Design review of a minibinder against L-rhamnose mutarotase

Target, L-rhamnose mutarotase from Alphaproteobacteria: MSNAMPAPTTRHVLLLDIHPDDANVSAYRDWHRAGGPPEAITRSIRQSGIVSLEIWHMFDRLAMVMETAPGFSFEAKAAADAADPDVQAWEALMDQFQRRLPSAPTDTKWVRAQRIYSLDDQP

Starting binder: MTDEEIEAHLQQIEKALDVLEALVAGGVNTKGVQFMIEFTFRRFADFVAENGAEDYPLAIRMRKAFNELRAQ

Predicted structure:
């Protein structure tokens, strides 16, 4: 049984801005250090089928890079989040740091980026 | 840090305090919200101590508000 191949994952890249002043960036980074997010947030992420999630920061831009197991659904994650008071409270706190991208739909924070190049697609 | 920079950091922490107060006032006081309150208070207290900001009027008001919030 030890020779089973791991299930394939899908990579997603999402973008969001952050207010770039030092006080805001400092607080945002502190909330995301080990032990910063409440346990319920990490549990919600893992239960949704997200197997890896990183947030990267430069200037006024955030990039989320996540990998998902088969069966993951953005729509299902959104519905679970909407029903989870801990997630909603965390998102209310995160809203104070974050700034929507200029062209993002009004009901969206993290905007999914489109992959336009893969080395694996090249001859 | 200048007085203006200290005040800006306190104001950023106050925004978190305001969100947490609104959540508790609205009846949302889960274990996750309690954790976020404690995290925010520790961040506030550490910042005030590190910068000698105990006597700033905003810091005095925020400490009182944190004490009341944390007593719930």
């Amino acid at each position: 049984m030890s020779n089973a191949m791991p299930a394939p994952t899908t990579r997603h890249v999402l973008l969001l801005d952050i207010h770039p002043d030092d006080a805001n960036v400092s607080a945002y980074r502190d909330w995301h250090r080990a032990g910063g997010p409440p346990e319920a947030i990490t549990r919600s992420i893992r239960q949704s089928g997200i197997v890896s999630l990183e947030i990267w920061h430069m200037f006024d831009r955030l990039a989320m890079v996540m990998e998902t197991a088969p069966g993951f659904s953005f729509e299902a994650k959104a519905a679970a989040d909407a029903a989870d008071p801990d997630v909603q409270a965390w998102e209310a706190l995160m809203d104070q740091f974050q700034r929507r991208l200029p062209s993002a739909p009004t009901d969206t924070k993290w905007v999914r980026a489109q992959r336009i190049y893969s080395l694996d697609d090249q001859p | 840090m200048t007085d203006e920079e200290i005040e800006a950091h306190l104001q950023q922490i106050e925004k978190a305090l305001d969100v947490l107060e609104a959540l508790v006032a609205g009846g949302v006081n889960t274990k996750g919200v309690q954790f976020m309150i404690e995290f925010t208070f520790r961040r506030f207290a550490d910042f005030v101590a590190e910068n000698g900001a105990e006597d700033y009027p905003l810091a005095i008001r925020m400490r009182k508000a944190f004490n009341e919030l944390r007593a719930q």

Binding was never measured, and every structure and outcome described here is a computed prediction.

1. Swapping binder leucine 23 to serine caused a large predicted loss of binding. Leu23, in the first helix, had rested against target Ala89, and the variant could not be placed reliably on the target. A small polar side chain was probably a poor substitute at this nonpolar contact. The starting binder remained the working design.

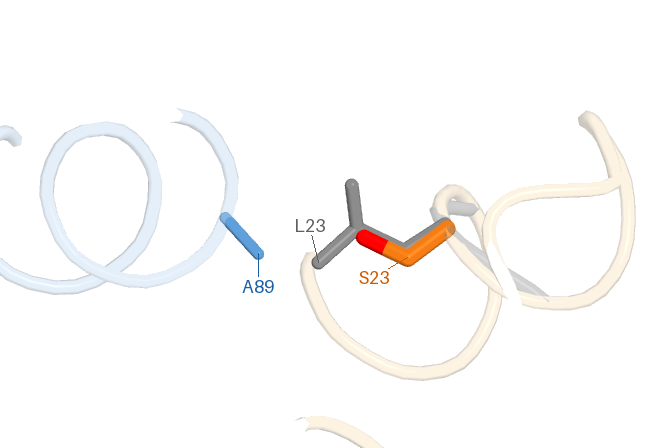
Leucine 23 to serine, overlaid on the earlier pose near target Ala89, with the old side chain gray, the new one orange and the target blue. The close-ups each come from a single predicted structure, whose polar contacts are dashed; only those that persist from model to model count as bonds in the text.

2. Changing binder alanine 16 to phenylalanine sharply reduced predicted binding. Ala16, also in the first helix, had made a backbone hydrogen bond to target Gln96. No dependable complex emerged, so crowding by the rigid ring was only a plausible explanation. The swap was dropped.

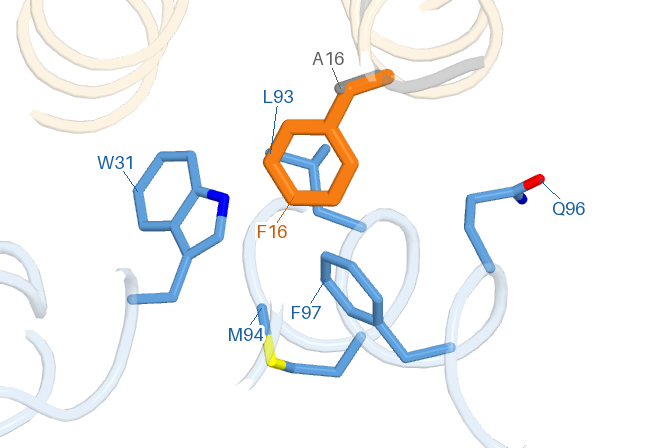
Alanine 16 to phenylalanine, with target Trp31, Leu93, Gln96 and Phe97.

3. With binder phenylalanine 39 changed to alanine, predicted binding improved. The ring, on the second helix, had lain against target Asp30, Trp31 and Gly36, whereas alanine touched only Trp31. Binder Phe35 gained contact with target Pro37, and binder Ala16 lost its hydrogen bond. A wholly nonpolar ring may have been ill suited beside the charged Asp30. Ala39 entered the working design.

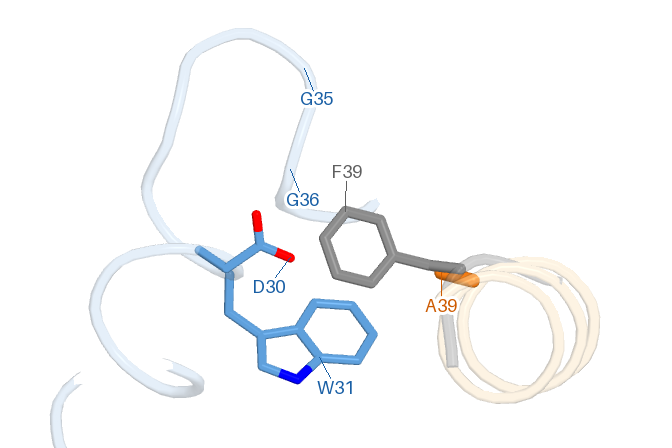
Phenylalanine 39 to alanine, with target Asp30, Trp31, Gly35 and Gly36.

4. This trial combined binder lysine 15 to arginine, glycine 32 to threonine and phenylalanine 35 to tyrosine, and predicted affinity increased. On the second helix, Thr32 hydrogen-bonded to target Asp86, as the glycine backbone had, and added packing against that residue and Pro38. Tyr35 stayed against target Gly36 and Pro38 and formed hydrogen bonds to the backbone of Gly35 and Gly36, presumably through its hydroxyl. Binder position 15 remained peripheral, and binder Thr30 lost contact with target Pro85. A closer fit to the target's glycine and proline loop was a likely cause, though no swap was isolated. All three were carried forward.

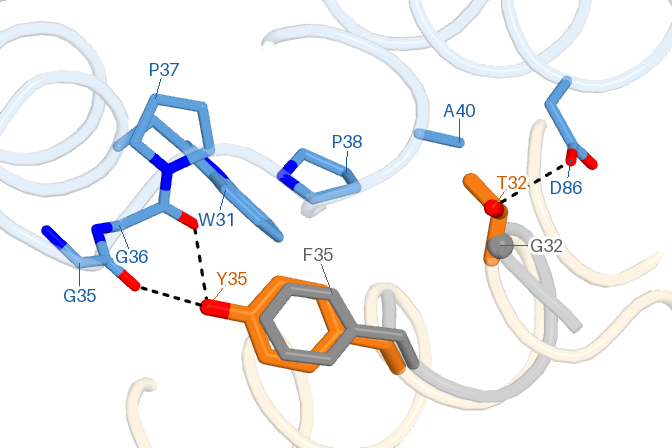
Phenylalanine 35 to tyrosine and glycine 32 to threonine, with target Gly35, Gly36, Pro38 and Asp86.

5. Binder arginine 15 to lysine, alanine 16 to valine and tyrosine 35 to histidine together gave a predicted loss. Val16 reached target Leu93 and Phe97, and Lys15 only grazed the target. His35 kept the hydrogen bond to target Gly36 but lost the one to Gly35, which may have outweighed the added nonpolar contact. None was kept.

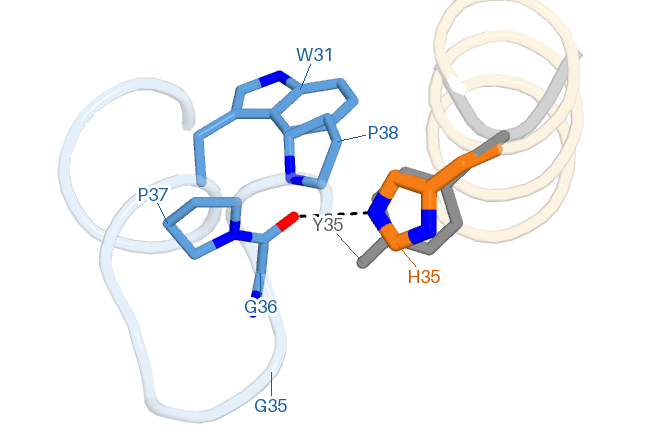
Tyrosine 35 to histidine, with target Trp31 and Gly35 to Pro38.

6. After binder glutamine 12 to leucine, threonine 32 to asparagine and tyrosine 35 to glutamine, predicted affinity decreased steeply. Leu12, in the first helix, traded target Asn24 for Phe97, and Asn32 kept a bond to target Asp86 while adding one to the backbone of Ala40. Gln35, however, lost both of tyrosine's bonds to the target loop. That could have contributed, but the three effects could not be separated, and the working design stood.

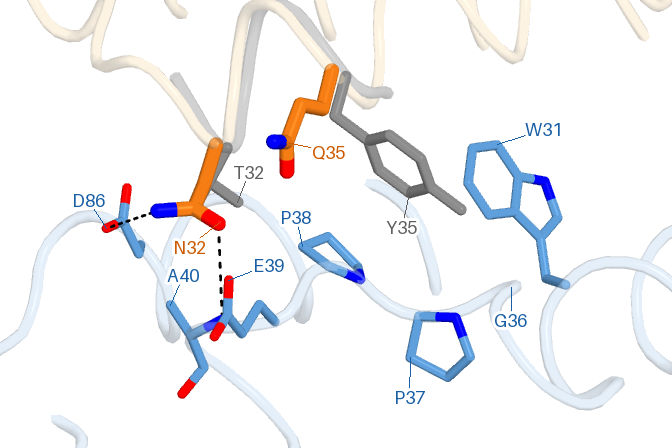
Threonine 32 to asparagine and tyrosine 35 to glutamine, with target Gly36, Pro38, Ala40 and Asp86.

7. Pairing binder valine 19 to phenylalanine with leucine 23 to isoleucine reduced predicted binding. Phe19, in the first helix, kept target Ala92 and exchanged Gln96 for Leu93, while Ile23 no longer held target Ala89. Isoleucine is as nonpolar as leucine but branches nearer the backbone, so reach may have mattered, although the new ring could also have been responsible. Both were discarded.

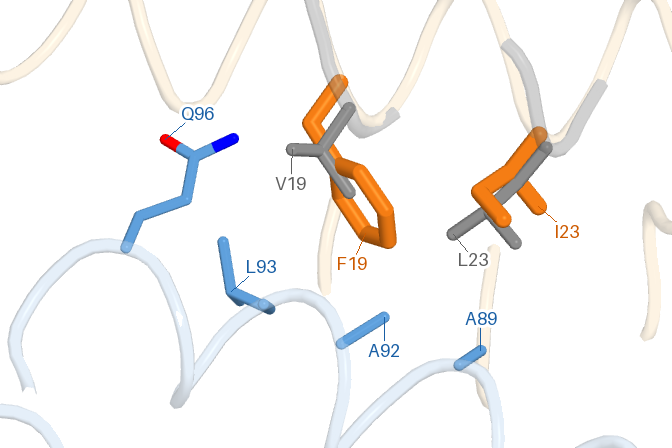
Valine 19 to phenylalanine and leucine 23 to isoleucine, with target Ala89, Ala92, Leu93 and Gln96.

8. Binder leucine 23 to tryptophan, alanine 39 to tyrosine and arginine 43 to tyrosine left predicted binding essentially unchanged. Trp23 covered target Gln88, Ala89 and Ala92, and Tyr39 hydrogen-bonded to target Asp30 and Arg33. Tyr43, on the second helix, replaced a salt bridge to target Asp30 with a bond to the backbone of Ala27. The site apparently had room for these rings, but they brought no net benefit and were not adopted.

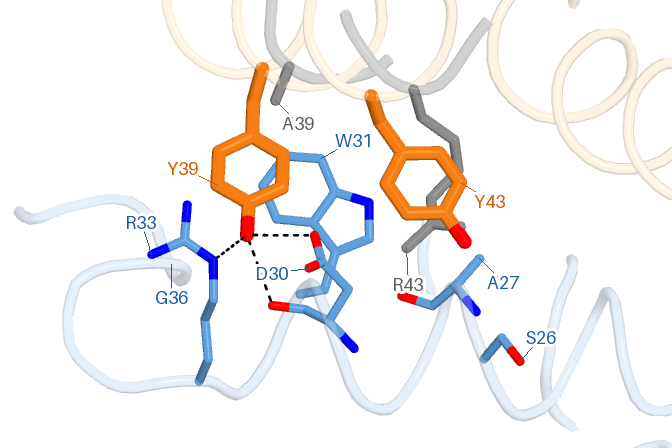
Alanine 39 to tyrosine and arginine 43 to tyrosine, with target Ala27, Asp30, Trp31 and Arg33.

9. Swapping binder valine 19 to threonine made little difference to predicted affinity. Threonine, similar in shape but more polar, stayed against target Ala92 and lost Gln96. The position seemed not to need a strictly nonpolar side chain. Val19 stayed.

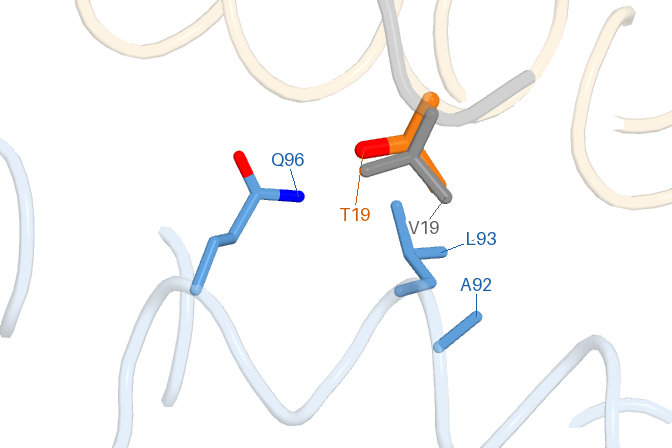
Valine 19 to threonine, with target Ala92, Leu93 and Gln96.

10. With binder alanine 16 to leucine and tyrosine 35 to isoleucine, predicted binding held about level. Where alanine had only brushed target Leu93, Leu16 nestled among Trp31, Leu93, Gln96 and Phe97. Ile35, with no side-chain hydrogen-bonding group, let go of the target loop. A gain at one position may have offset a loss at the other. Neither swap was kept.

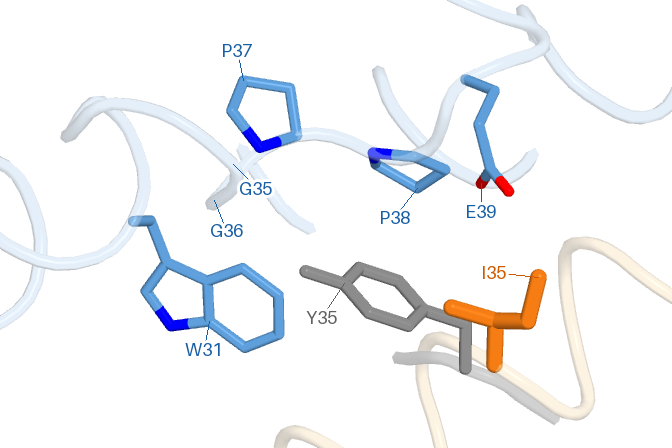
Tyrosine 35 to isoleucine, with target Trp31 and Gly35 to Glu39.

11. Changing binder methionine 36 to valine greatly reduced predicted binding. From the second helix, Met36 had reached target Trp31, Pro38, Ala89, Trp90 and Leu93. Valine retained only Trp31, and binder Tyr35 also lost its packing against target Gly36. The long, flexible methionine probably filled a hydrophobic pocket that a short, branched side chain could not, and it was retained.

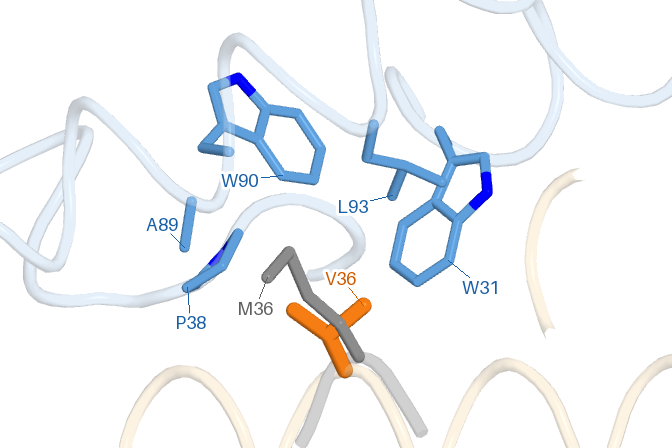
Methionine 36 to valine, with target Trp31, Pro38, Ala89, Trp90 and Leu93.

12. Binder tyrosine 35 to histidine, now alone, decreased predicted affinity. Histidine again bonded to the backbone of target Gly36 but not Gly35, and its packing shifted from Gly36 to Pro37 while keeping Pro38. The shorter side chain seemed less able to span the loop, which could also account for the result of trial 5. Tyr35 stayed.

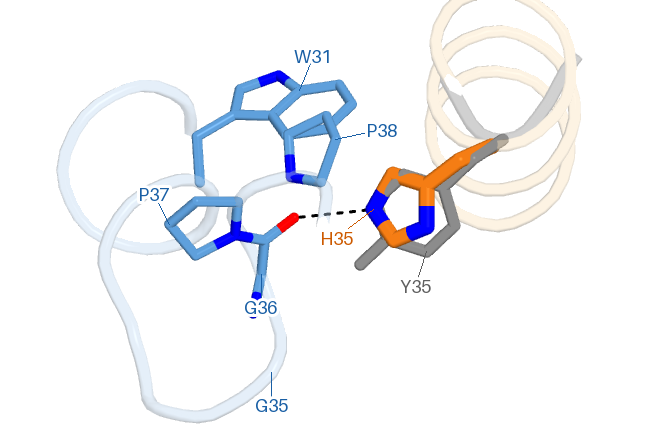
Tyrosine 35 to histidine, with target Gly35, Gly36, Pro37 and Pro38.

13. Binder glutamine 12 to methionine and arginine 15 to lysine produced no clear predicted gain or loss. Met12 added target Ala27 to glutamine's contacts with Ala23 and Asn24, and Lys15, like arginine, scarcely met the target. This suggested that Arg15 had contributed little in trial 4. The working design was left as it was.

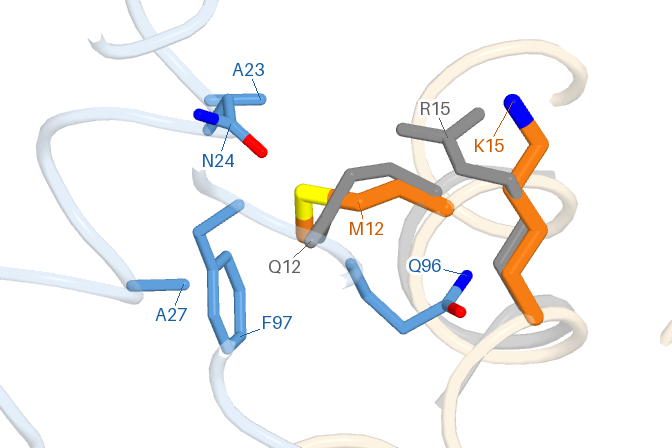
Glutamine 12 to methionine and arginine 15 to lysine, with target Ala23, Asn24, Ala27 and Gln96.

14. Combining binder threonine 32 to lysine with arginine 43 to asparagine brought a large predicted loss. Thr32 had fitted against target Pro38 and Asp86, and Arg43 had paired with target Asp30, but the variant's placement was too uncertain to assign new contacts. A long lysine may not have fitted threonine's space, even beside an acidic residue. Both swaps were dropped.

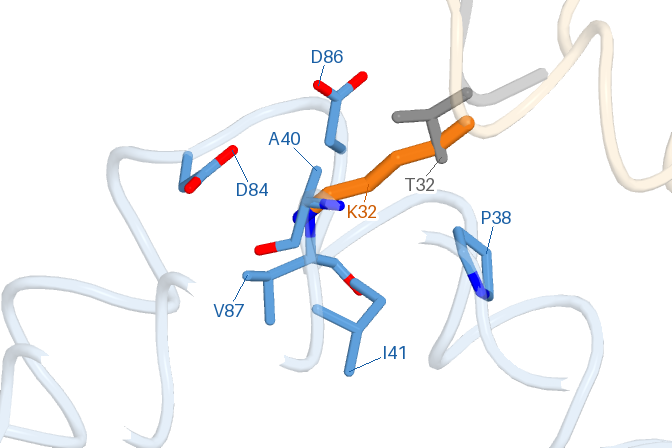
Threonine 32 to lysine, overlaid on the earlier pose near target Pro38, Ala40, Asp84 and Asp86.

15. When binder arginine 43 was changed to histidine, predicted binding was about the same. His43 gave up the salt bridge to target Asp30 and only skimmed Ala27. The bridge therefore looked dispensable, making Lys32 the likelier cause of the previous result. Arg43 remained.

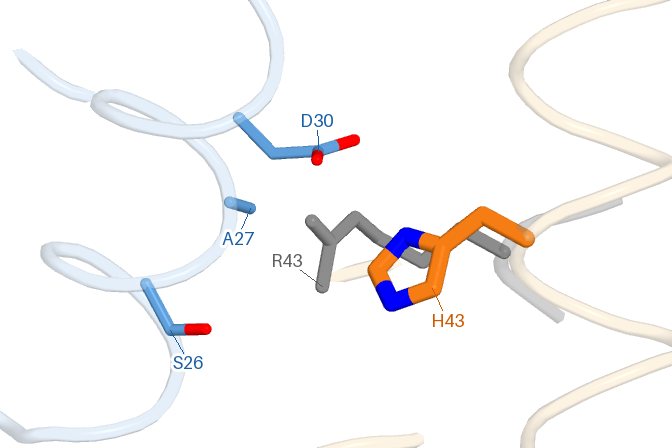
Arginine 43 to histidine, with target Ser26, Ala27 and Asp30.

16. Swapping binder alanine 53 to leucine left predicted affinity effectively unchanged. Neither side chain at this loop position made lasting contact with the target, which probably explained the result. The swap was not adopted.

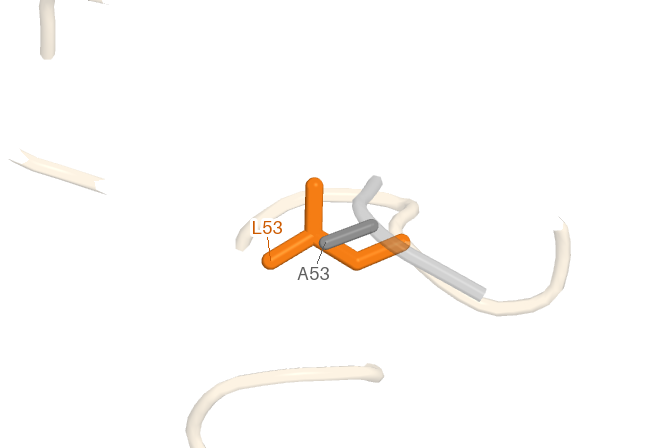
Alanine 53 to leucine, with no target residue near enough to be drawn.

17. Binder glutamine 12 to methionine, valine 19 to serine and arginine 43 to alanine were together roughly neutral for predicted binding. Met12 again added target Ala27, Ser19 hydrogen-bonded to the backbone of target Ala92, and Ala43 lost arginine's contacts entirely. All three positions again appeared tolerant, and the working design stood.

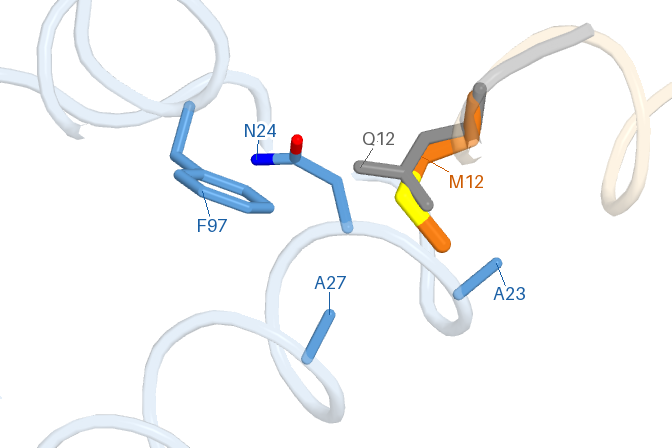
Glutamine 12 to methionine, with target Ala23, Asn24, Ala27 and Phe97.

18. Binder alanine 16 to glutamate and alanine 39 to arginine together improved predicted binding. Glu16 lay against target Leu93 and Phe97 and hydrogen-bonded to Trp31, whose ring NH can donate to a carboxylate. Arg39 lay along target Trp31 and Gly36, as the original phenylalanine had, but also formed a salt bridge with Asp30 and a hydrogen bond to its backbone. Each side chain seemed to combine packing with a suitable polar partner, though neither was tested alone. Both were kept.

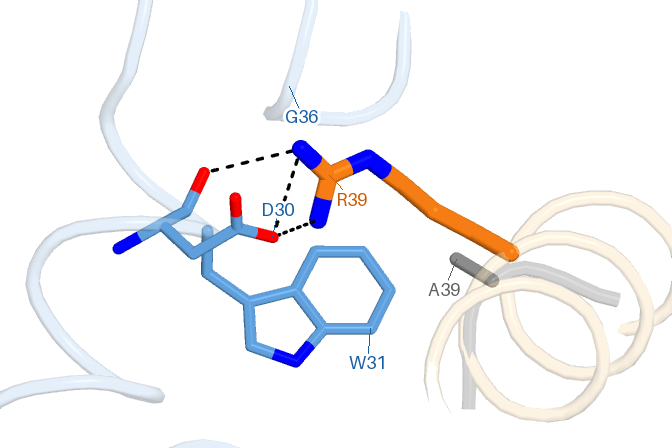
Alanine 39 to arginine, with target Asp30, Trp31 and Gly36.

The design from trial 18 was the best overall, with a large predicted gain over the start. It carried Arg15, Glu16, Thr32, Tyr35 and Arg39 as its changed residues.

Final binder: MTDEEIEAHLQQIERELDVLEALVAGGVNTKTVQYMIERTFRRFADFVAENGAEDYPLAIRMRKAFNELRAQ

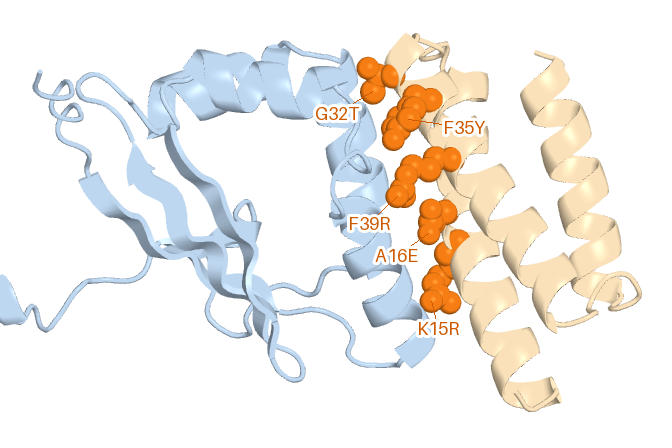
The final complex, with the target pale blue, the binder pale orange and the side chains that differ from the start as orange spheres.

The predictions favored a binder with a long nonpolar side chain at position 36, where methionine filled the pocket around target Trp31, Trp90 and Leu93, and one at position 23 able to reach target Ala89. Around these they favored side chains that both packed and hydrogen-bonded: Tyr35 on the target's Gly35 and Gly36 backbone, a compact Thr32 at target Asp86, Glu16 at target Trp31 and Arg39 at target Asp30. Support for the last three came only from combined swaps. Binder positions 12, 15, 19 and 43 accepted several substitutions with little effect. The predictions disfavored valine at 36, serine at 23, histidine at 35 and phenylalanine at 16 or 39, and probably lysine at 32.